Student: The target is an RES family NAD+ phosphorylase from Pseudomonadota: MVRRNFLQIQGVFYRSVLATNAGAVLDPPGPQSAGRYHRHGQPALYMSPLPEWSISAVSGYMREDGLARVLIPISVTDAWVLDQRNEELSLRMGINPQTSNGSWREAIRSGLVPGSWVNADRARASGADGMIDCSRNIPNGWHLCLFRWNEPETPQVKVCGDPINVSLS

The starting nanobody, numbered sequentially, is: QVQLVESGGGLVQAGGTLKLSCAASGSITIILEMAWYRQAPGKQRELVASITLAGITKYADSVKGRFTISKDNAENTLYLRMNSLKPEDTAVYYCKALIVRGLTLGDYWGQGTQVTVSS

A model of the two together, with the target as the first chain:
């Protein structure tokens, strides 16, 4: 695997979840789950580099369901990821960051394959541990999506602090 | 700890122009969205216009083409430029912001500023 095309990521990241899901915060999605960068049955772990970016990412769900979240600090070590913020490098690797921004839910509802799934498939096939997701809501903001963790030759990921209440007011 | 203060309201003749301002201050981590609402006497409060942090705007049908929402991120200030004002625009105009303050997500409202459009 040639790592010079990947960005090395490490540090503390944040994930906001329902309190009932806090104990499973590092688990891969259930087999029925799909998301922006995972098809049904694929592993993915979504995180933000700042607490308020994590809150922004779930704010729509919080307003829709009226349920508070907990913010969980997560340490990440030795992740080598495809950085979609680097458009030229992404395109050379067959990934078009612009197509990741479309509504993946709407694509599925229309019987289409989301562009973000095609990009994630290519990143997984290239040997990346994950991808940088350009934020659609926060100027110059980004999120981390890991495809693999806590296995041999993969990033080490662990909860590194107590869950912190994220309140609605 | 978070305060929204509206200004720029007043009395204006039909066809006139006003510019409303809303300054946000206090302990603010990030403002995710700001909006103008209005409430005429005996009516429900209604959305006039909104703008997200990314700059995406929405307008009520009754004000499209006449009102322009904008913001100044450096000053945490929201604006509403109101052109071609009609007596039907008479209302108290409220600033609303969706704000993360520390680890609390919430809506914050200003006290309102009166706009009166005379025929």
């Amino acid at each position: 695997m040639v790592r010079r095309n990947f960005l090395q990521i490490q540090g503390v990241f944040y994930r906001s979840v329902l309190a009932t899901n806090a104990g499973a915060v590092l688990d891969p999605p259930g087999p029925q789950s799909a998301g922006r960068y995972h098809r049904h049955g694929q592993p993915a772990l979504y995180m933000s580099p700042l607490p308020e970016w994590s809150i922004s990412a779930v704010s729509g769900y919080m307003r829709e369901d009226g349920l508070a979240r907990v913010l969980i600090p997560i340490s990440v070590t030795d992740a080598w990821v495809l950085d979609q913020r680097n458009e030229e490098l992404s395109l050379r690797m067959g990934i078009n960051p612009q197509t990741s921004n479309g509504s993946w839910r709407e694509a599925i509802r229309s019987g289409l394959v989301p562009g973000s799934w095609v990009n994630a498939d290519r990143a997984r096939a290239s040997g990346a541990d994950g991808m940088i997701d350009c934020s659609r809501n926060i100027p110059n903001g980004w999120h981390l999506c890991l495809f693999r963790w806590n296995e041999p030759e993969t990033p080490q990921v662990k909860v590194c602090g107590d869950p912190i209440n994220v309140s609605l007011s | 700890q978070v305060q929204l203060v509206e200004s720029g309201g007043g009395l204006v003749q039909a066809g006139g122009t006003l510019k409303l301002s809303c300054a946000a201050s206090g302990s603010i981590t990030i403002i995710l969205e700001m909006a103008w609402y209005r409430q005429a006497p005996g009516k429900q409060r209604e959305l006039v216009a909104s703008i997200t942090l990314a700059g995406i705007t929405k307008y009520a049908d009754s004000v499209k083409g006449r009102f322009t929402i904008s913001k100044d991120n450096a000053e945490n200030t929201l604006y509403l430029r109101m052109n071609s004002l009609k007596p039907e625009d008479t209302a108290v105009y409220y600033c609303k912001a969706l704000i993360v303050r520390g680890l609390t997500l919430g809506d914050y409202w200003g006290q309102g500023t009166q706009v009166t459009v005379s025929s």

Tutor: Every structure and binding outcome here is computed rather than measured.

Student: The binder's Asp107, in CDR3, forms a salt bridge with the target's Arg63. Does D107P make it a weaker binder?

Tutor: Yes, it is predicted to be far weaker, with no reliable bound structure. Proline removes the charge and constrains the backbone, and either could be responsible.

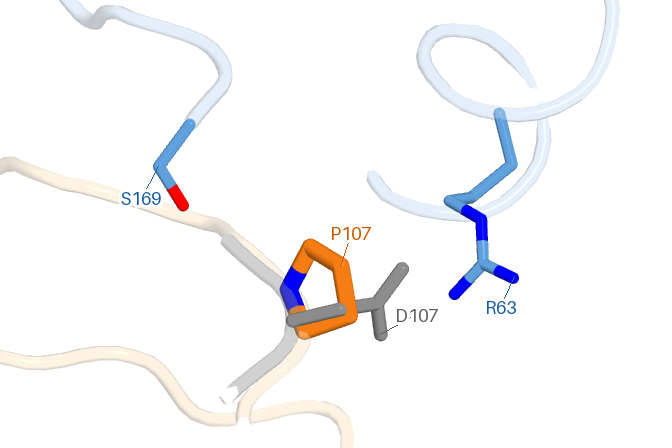
D107P near the target's Arg63 and Ser169, with the old side chain gray, the new one orange and target residues blue. Here and below, any dashes link polar atoms that lie close in one sampled model; the text counts only contacts that most of the models share.

Student: Ile30, in CDR1, rests against the target's Glu52. If we make I30M, do we lose affinity?

Tutor: No, the predictions say we gain it. Methionine keeps Glu52 and also reaches the target's Trp53, probably because it is longer and more flexible. This becomes the best design so far, on which the next round builds.

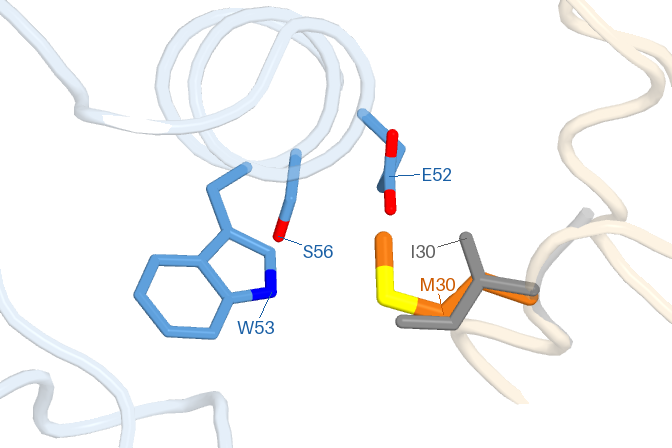
I30M with the target's Glu52, Trp53 and Ser56.

Student: Leu98, in CDR3, lies against the target's Arg63. Does L98F reduce affinity?

Tutor: No, predicted affinity seems about steady. The ring adds contact with the target's Ser59 to no evident benefit, so leucine stays.

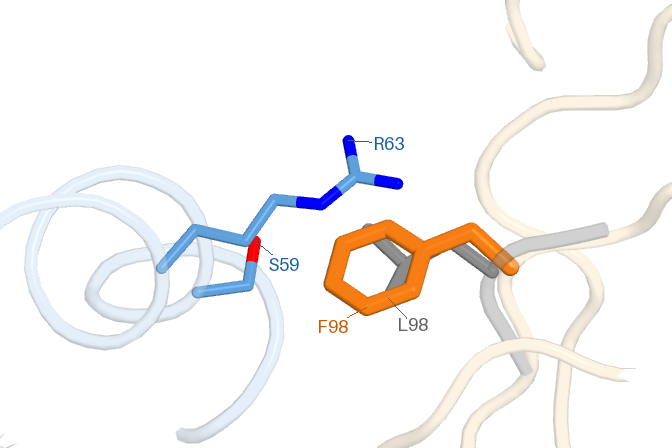
L98F with the target's Ser59 and Arg63.

Student: Thr104, in CDR3, contacts the target's Ser167. Can you tell me how binding shifts, if at all, with T104K?

Tutor: Predicted binding shifts downward. Lysine only grazes Ser167, suggesting that compact threonine fits this stretch of target strand better.

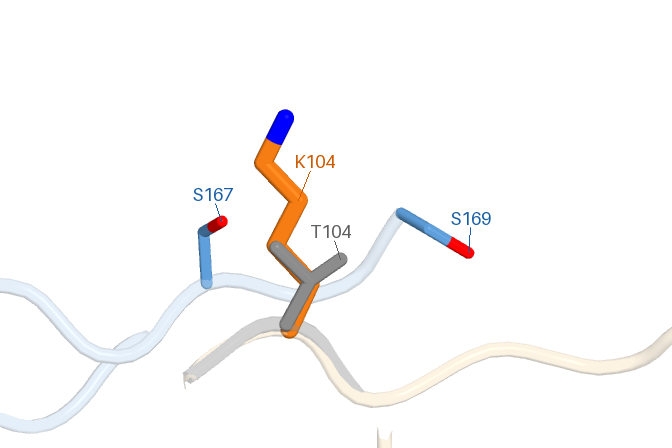
T104K with the target's Ser167 and Ser169.

Student: Tyr108, in CDR3, just brushes the target's Ser169. Does Y108Q weaken the binder?

Tutor: Yes, it is modelled as weaker. Glutamine makes no lasting target contact. So faint a lost contact explains little, though the ring might help support the loop.

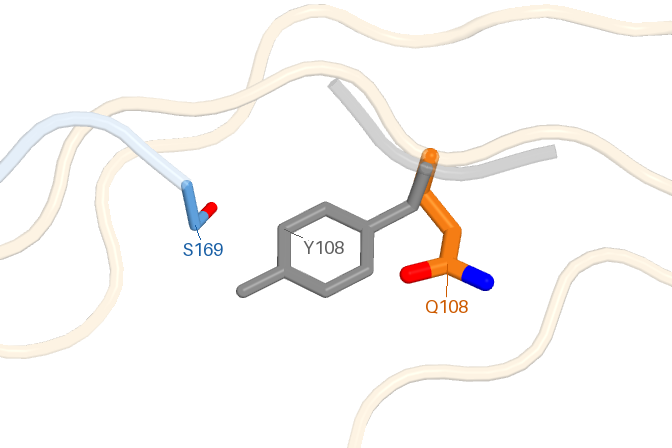
Y108Q with the target's Ser169.

Student: Leu105, in CDR3, nestles against the target's Ser59, Met62 and Leu168, and its backbone hydrogen-bonds to those of Ser167 and Ser169. Do we lose affinity with L105F?

Tutor: Yes, predicted affinity falls sharply, and the binder has no dependable placement. The space between the target's helix and strand may be too tight for a ring.

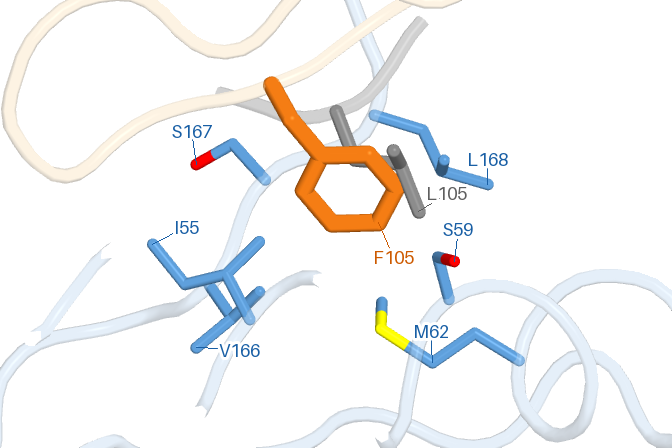
L105F among the target's Ile55, Ser59, Met62 and Leu168.

Student: Next door, Gly106 lightly touches the target's Ser169. Does G106H reduce affinity?

Tutor: Yes, computed affinity seems to drop steeply, and the bound arrangement becomes uncertain. The loop may need glycine's small size or its backbone freedom.

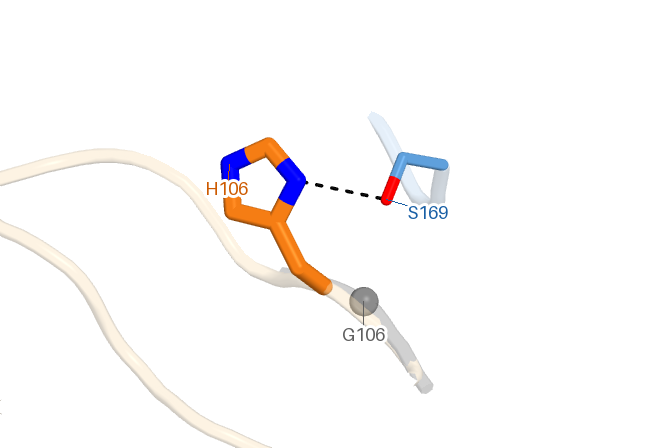
G106H with the target's Ser169.

Student: Back at Thr104, against the target's Ser167, how does binding shift with T104Y?

Tutor: It shifts far downward in the predictions. Tyrosine touches both Ser167 and Ser169, so the contacts don't explain the loss. As with lysine, a larger residue may suit this position less than threonine, whose branched shape favors an extended backbone.

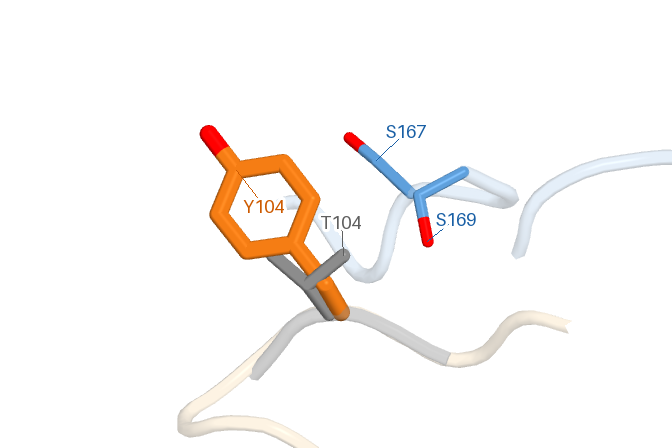
T104Y with the target's Ser167 and Ser169.

Student: Asp107 still pairs with the target's Arg63. Does D107N make the binder weaker?

Tutor: Yes, much weaker, as modelled. The salt bridge disappears and asparagine merely skims the target's Ser169. The binder's Tyr108 gains a hydrogen bond to Ser169, while its Leu105 loses the target's Leu168. Asparagine is nearly aspartate's shape, so this round and the proline one together point to the negative charge.

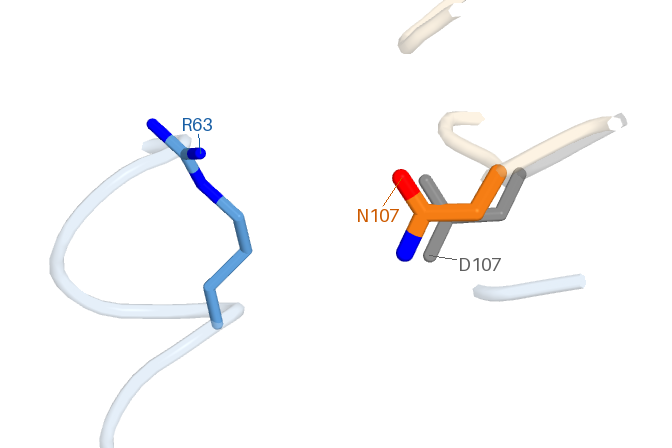
D107N with the target's Arg63.

Student: Val100, in CDR3, sits against the target's Ile55. If we make V100N, do we lose affinity?

Tutor: Yes, expected affinity falls a long way, and no trustworthy complex emerges. A polar amide is probably a poor partner for that hydrophobic spot on the helix.

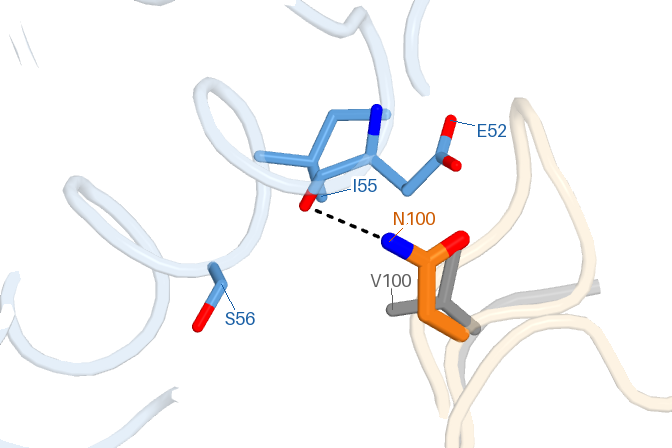
V100N with the target's Glu52, Ile55 and Ser56.

Student: Leu32, in CDR1, leans on the target's Ser56. Does L32I reduce affinity?

Tutor: Yes, predicted affinity seems to decrease. Isoleucine keeps Ser56, and the binder's Met30 now touches it too, but Leu105 loses the target's Leu168. The different branching may nudge the binder out of its fit.

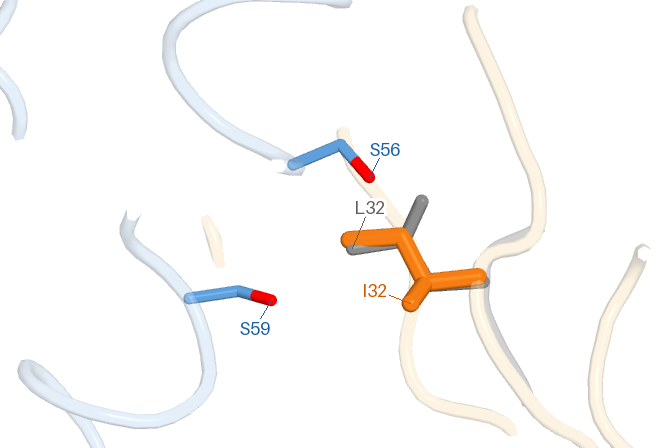
L32I with the target's Ser56 and Ser59.

Student: Leu103, in CDR3, contacts the target's Ile164 and hydrogen-bonds backbone to backbone with Ser167. How does binding shift with L103Q?

Tutor: Modelled binding shifts sharply downward. Both interactions persist, so the cause is probably chemical: burying an amide beside isoleucine strips it of water with little in return.

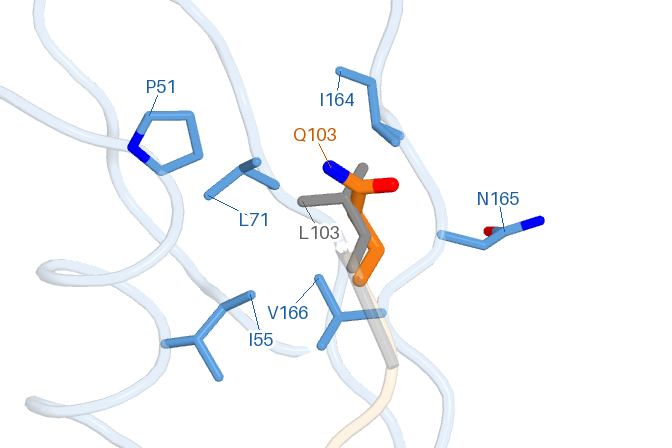
L103Q among the target's Pro51, Ile55, Leu71 and Ile164.

Student: Returning to Val100, on the target's Ile55, does V100I weaken the binder?

Tutor: No, it is predicted to strengthen it. Isoleucine keeps Ile55 and adds the target's Glu52 and Ser56. Unlike asparagine, it stays hydrophobic, and its extra carbon seems to cover more of the helix. It joins I30M in the best design so far.

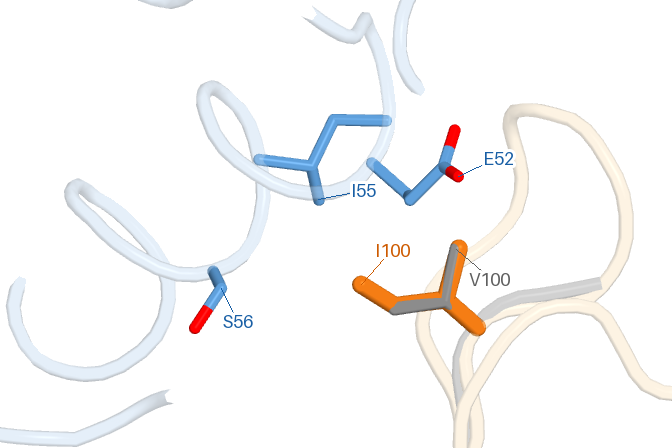
V100I with the target's Glu52, Ile55 and Ser56.

Student: Leu32 still meets the target's Ser56. Do we lose affinity with L32A?

Tutor: Yes, computed affinity falls heavily. Alanine scarcely reaches Ser56, and a new backbone hydrogen bond between the binder's Ala54 and the target's Asn137 does not compensate. With the isoleucine result, this suggests that both leucine's size and its shape matter.

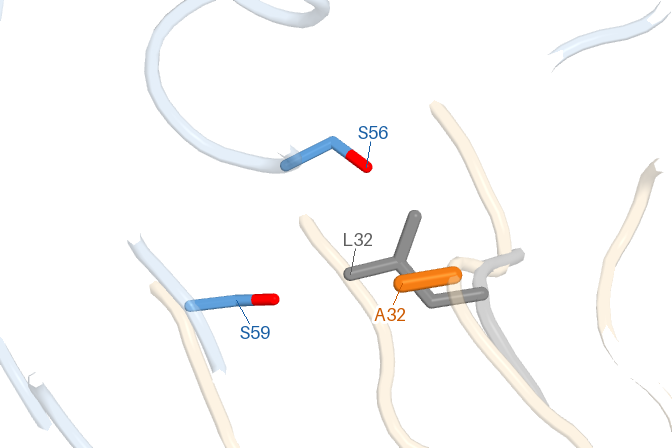
L32A with the target's Ser56 and Ser59.

Student: Leu53, in CDR2, covers Ile138 and Pro139 in a target loop. Does L53V reduce affinity?

Tutor: Yes, modelled affinity seems to decrease. Valine keeps Pro139 but loses Ile138, probably because it is shorter. The target's Arg63 also switches its salt bridge from the binder's Asp107 to Glu33, which may contribute.

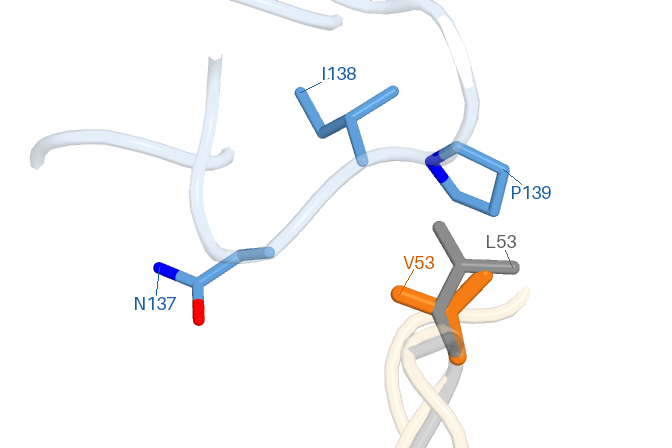
L53V with the target's Asn137, Ile138 and Pro139.

Student: Leu103 now touches the target's Leu71 and Ile164, with its backbone bond to Ser167. How does binding shift with L103F?

Tutor: It shifts upward in the predictions. The partners are unchanged, so they don't explain the gain, but the ring plausibly fills this hydrophobic patch more fully. That fits glutamine's poor showing, and the mutation is kept.

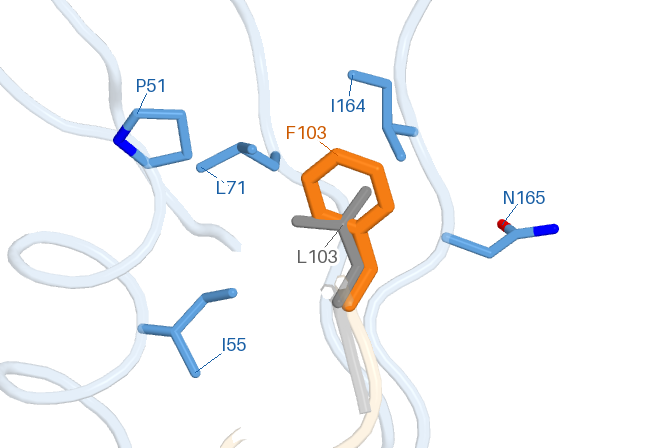
L103F among the target's Pro51, Ile55, Leu71 and Ile164.

Student: Which design is best overall?

Tutor: The one carrying I30M/V100I/L103F, which is predicted to bind far better than the start and has a confidently modelled interface: QVQLVESGGGLVQAGGTLKLSCAASGSITMILEMAWYRQAPGKQRELVASITLAGITKYADSVKGRFTISKDNAENTLYLRMNSLKPEDTAVYYCKALIIRGFTLGDYWGQGTQVTVSS

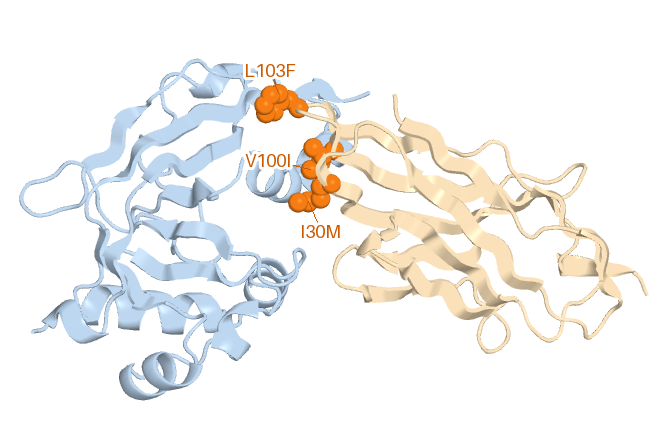
The final complex, with the target pale blue, the binder pale orange and the side chains that differ from the start as orange spheres.

Student: What does this target want from a binder?

Tutor: The predictions favor hydrophobic cover for its helical face and a CDR3 that runs along its strand. On the helical face, that means methionine at binder position 30 for the target's Glu52 and Trp53, leucine at 32 for Ser56, and isoleucine at 100 for Ile55 and its neighbors. Leucine at 53 spans the target's Ile138 and Pro139.

Along the strand, binder positions 103 and 105 make backbone hydrogen bonds to the target's Ser167, and 105 also to Ser169. Phenylalanine suits 103, against the target's Leu71 and Ile164, while 105 prefers leucine, against Ser59 and Leu168. The predictions also favor keeping the binder's Thr104, Gly106 and Tyr108, and a negative charge at 107 for the target's Arg63.

They disfavor polar amides at 100 or 103, shorter side chains at 32 or 53, isoleucine at 32, extra bulk from 104 to 106, and losing the charge at 107. Size helps only in certain places: the same leucine-to-phenylalanine mutation is predicted to help at 103, change little at 98 and do great harm at 105.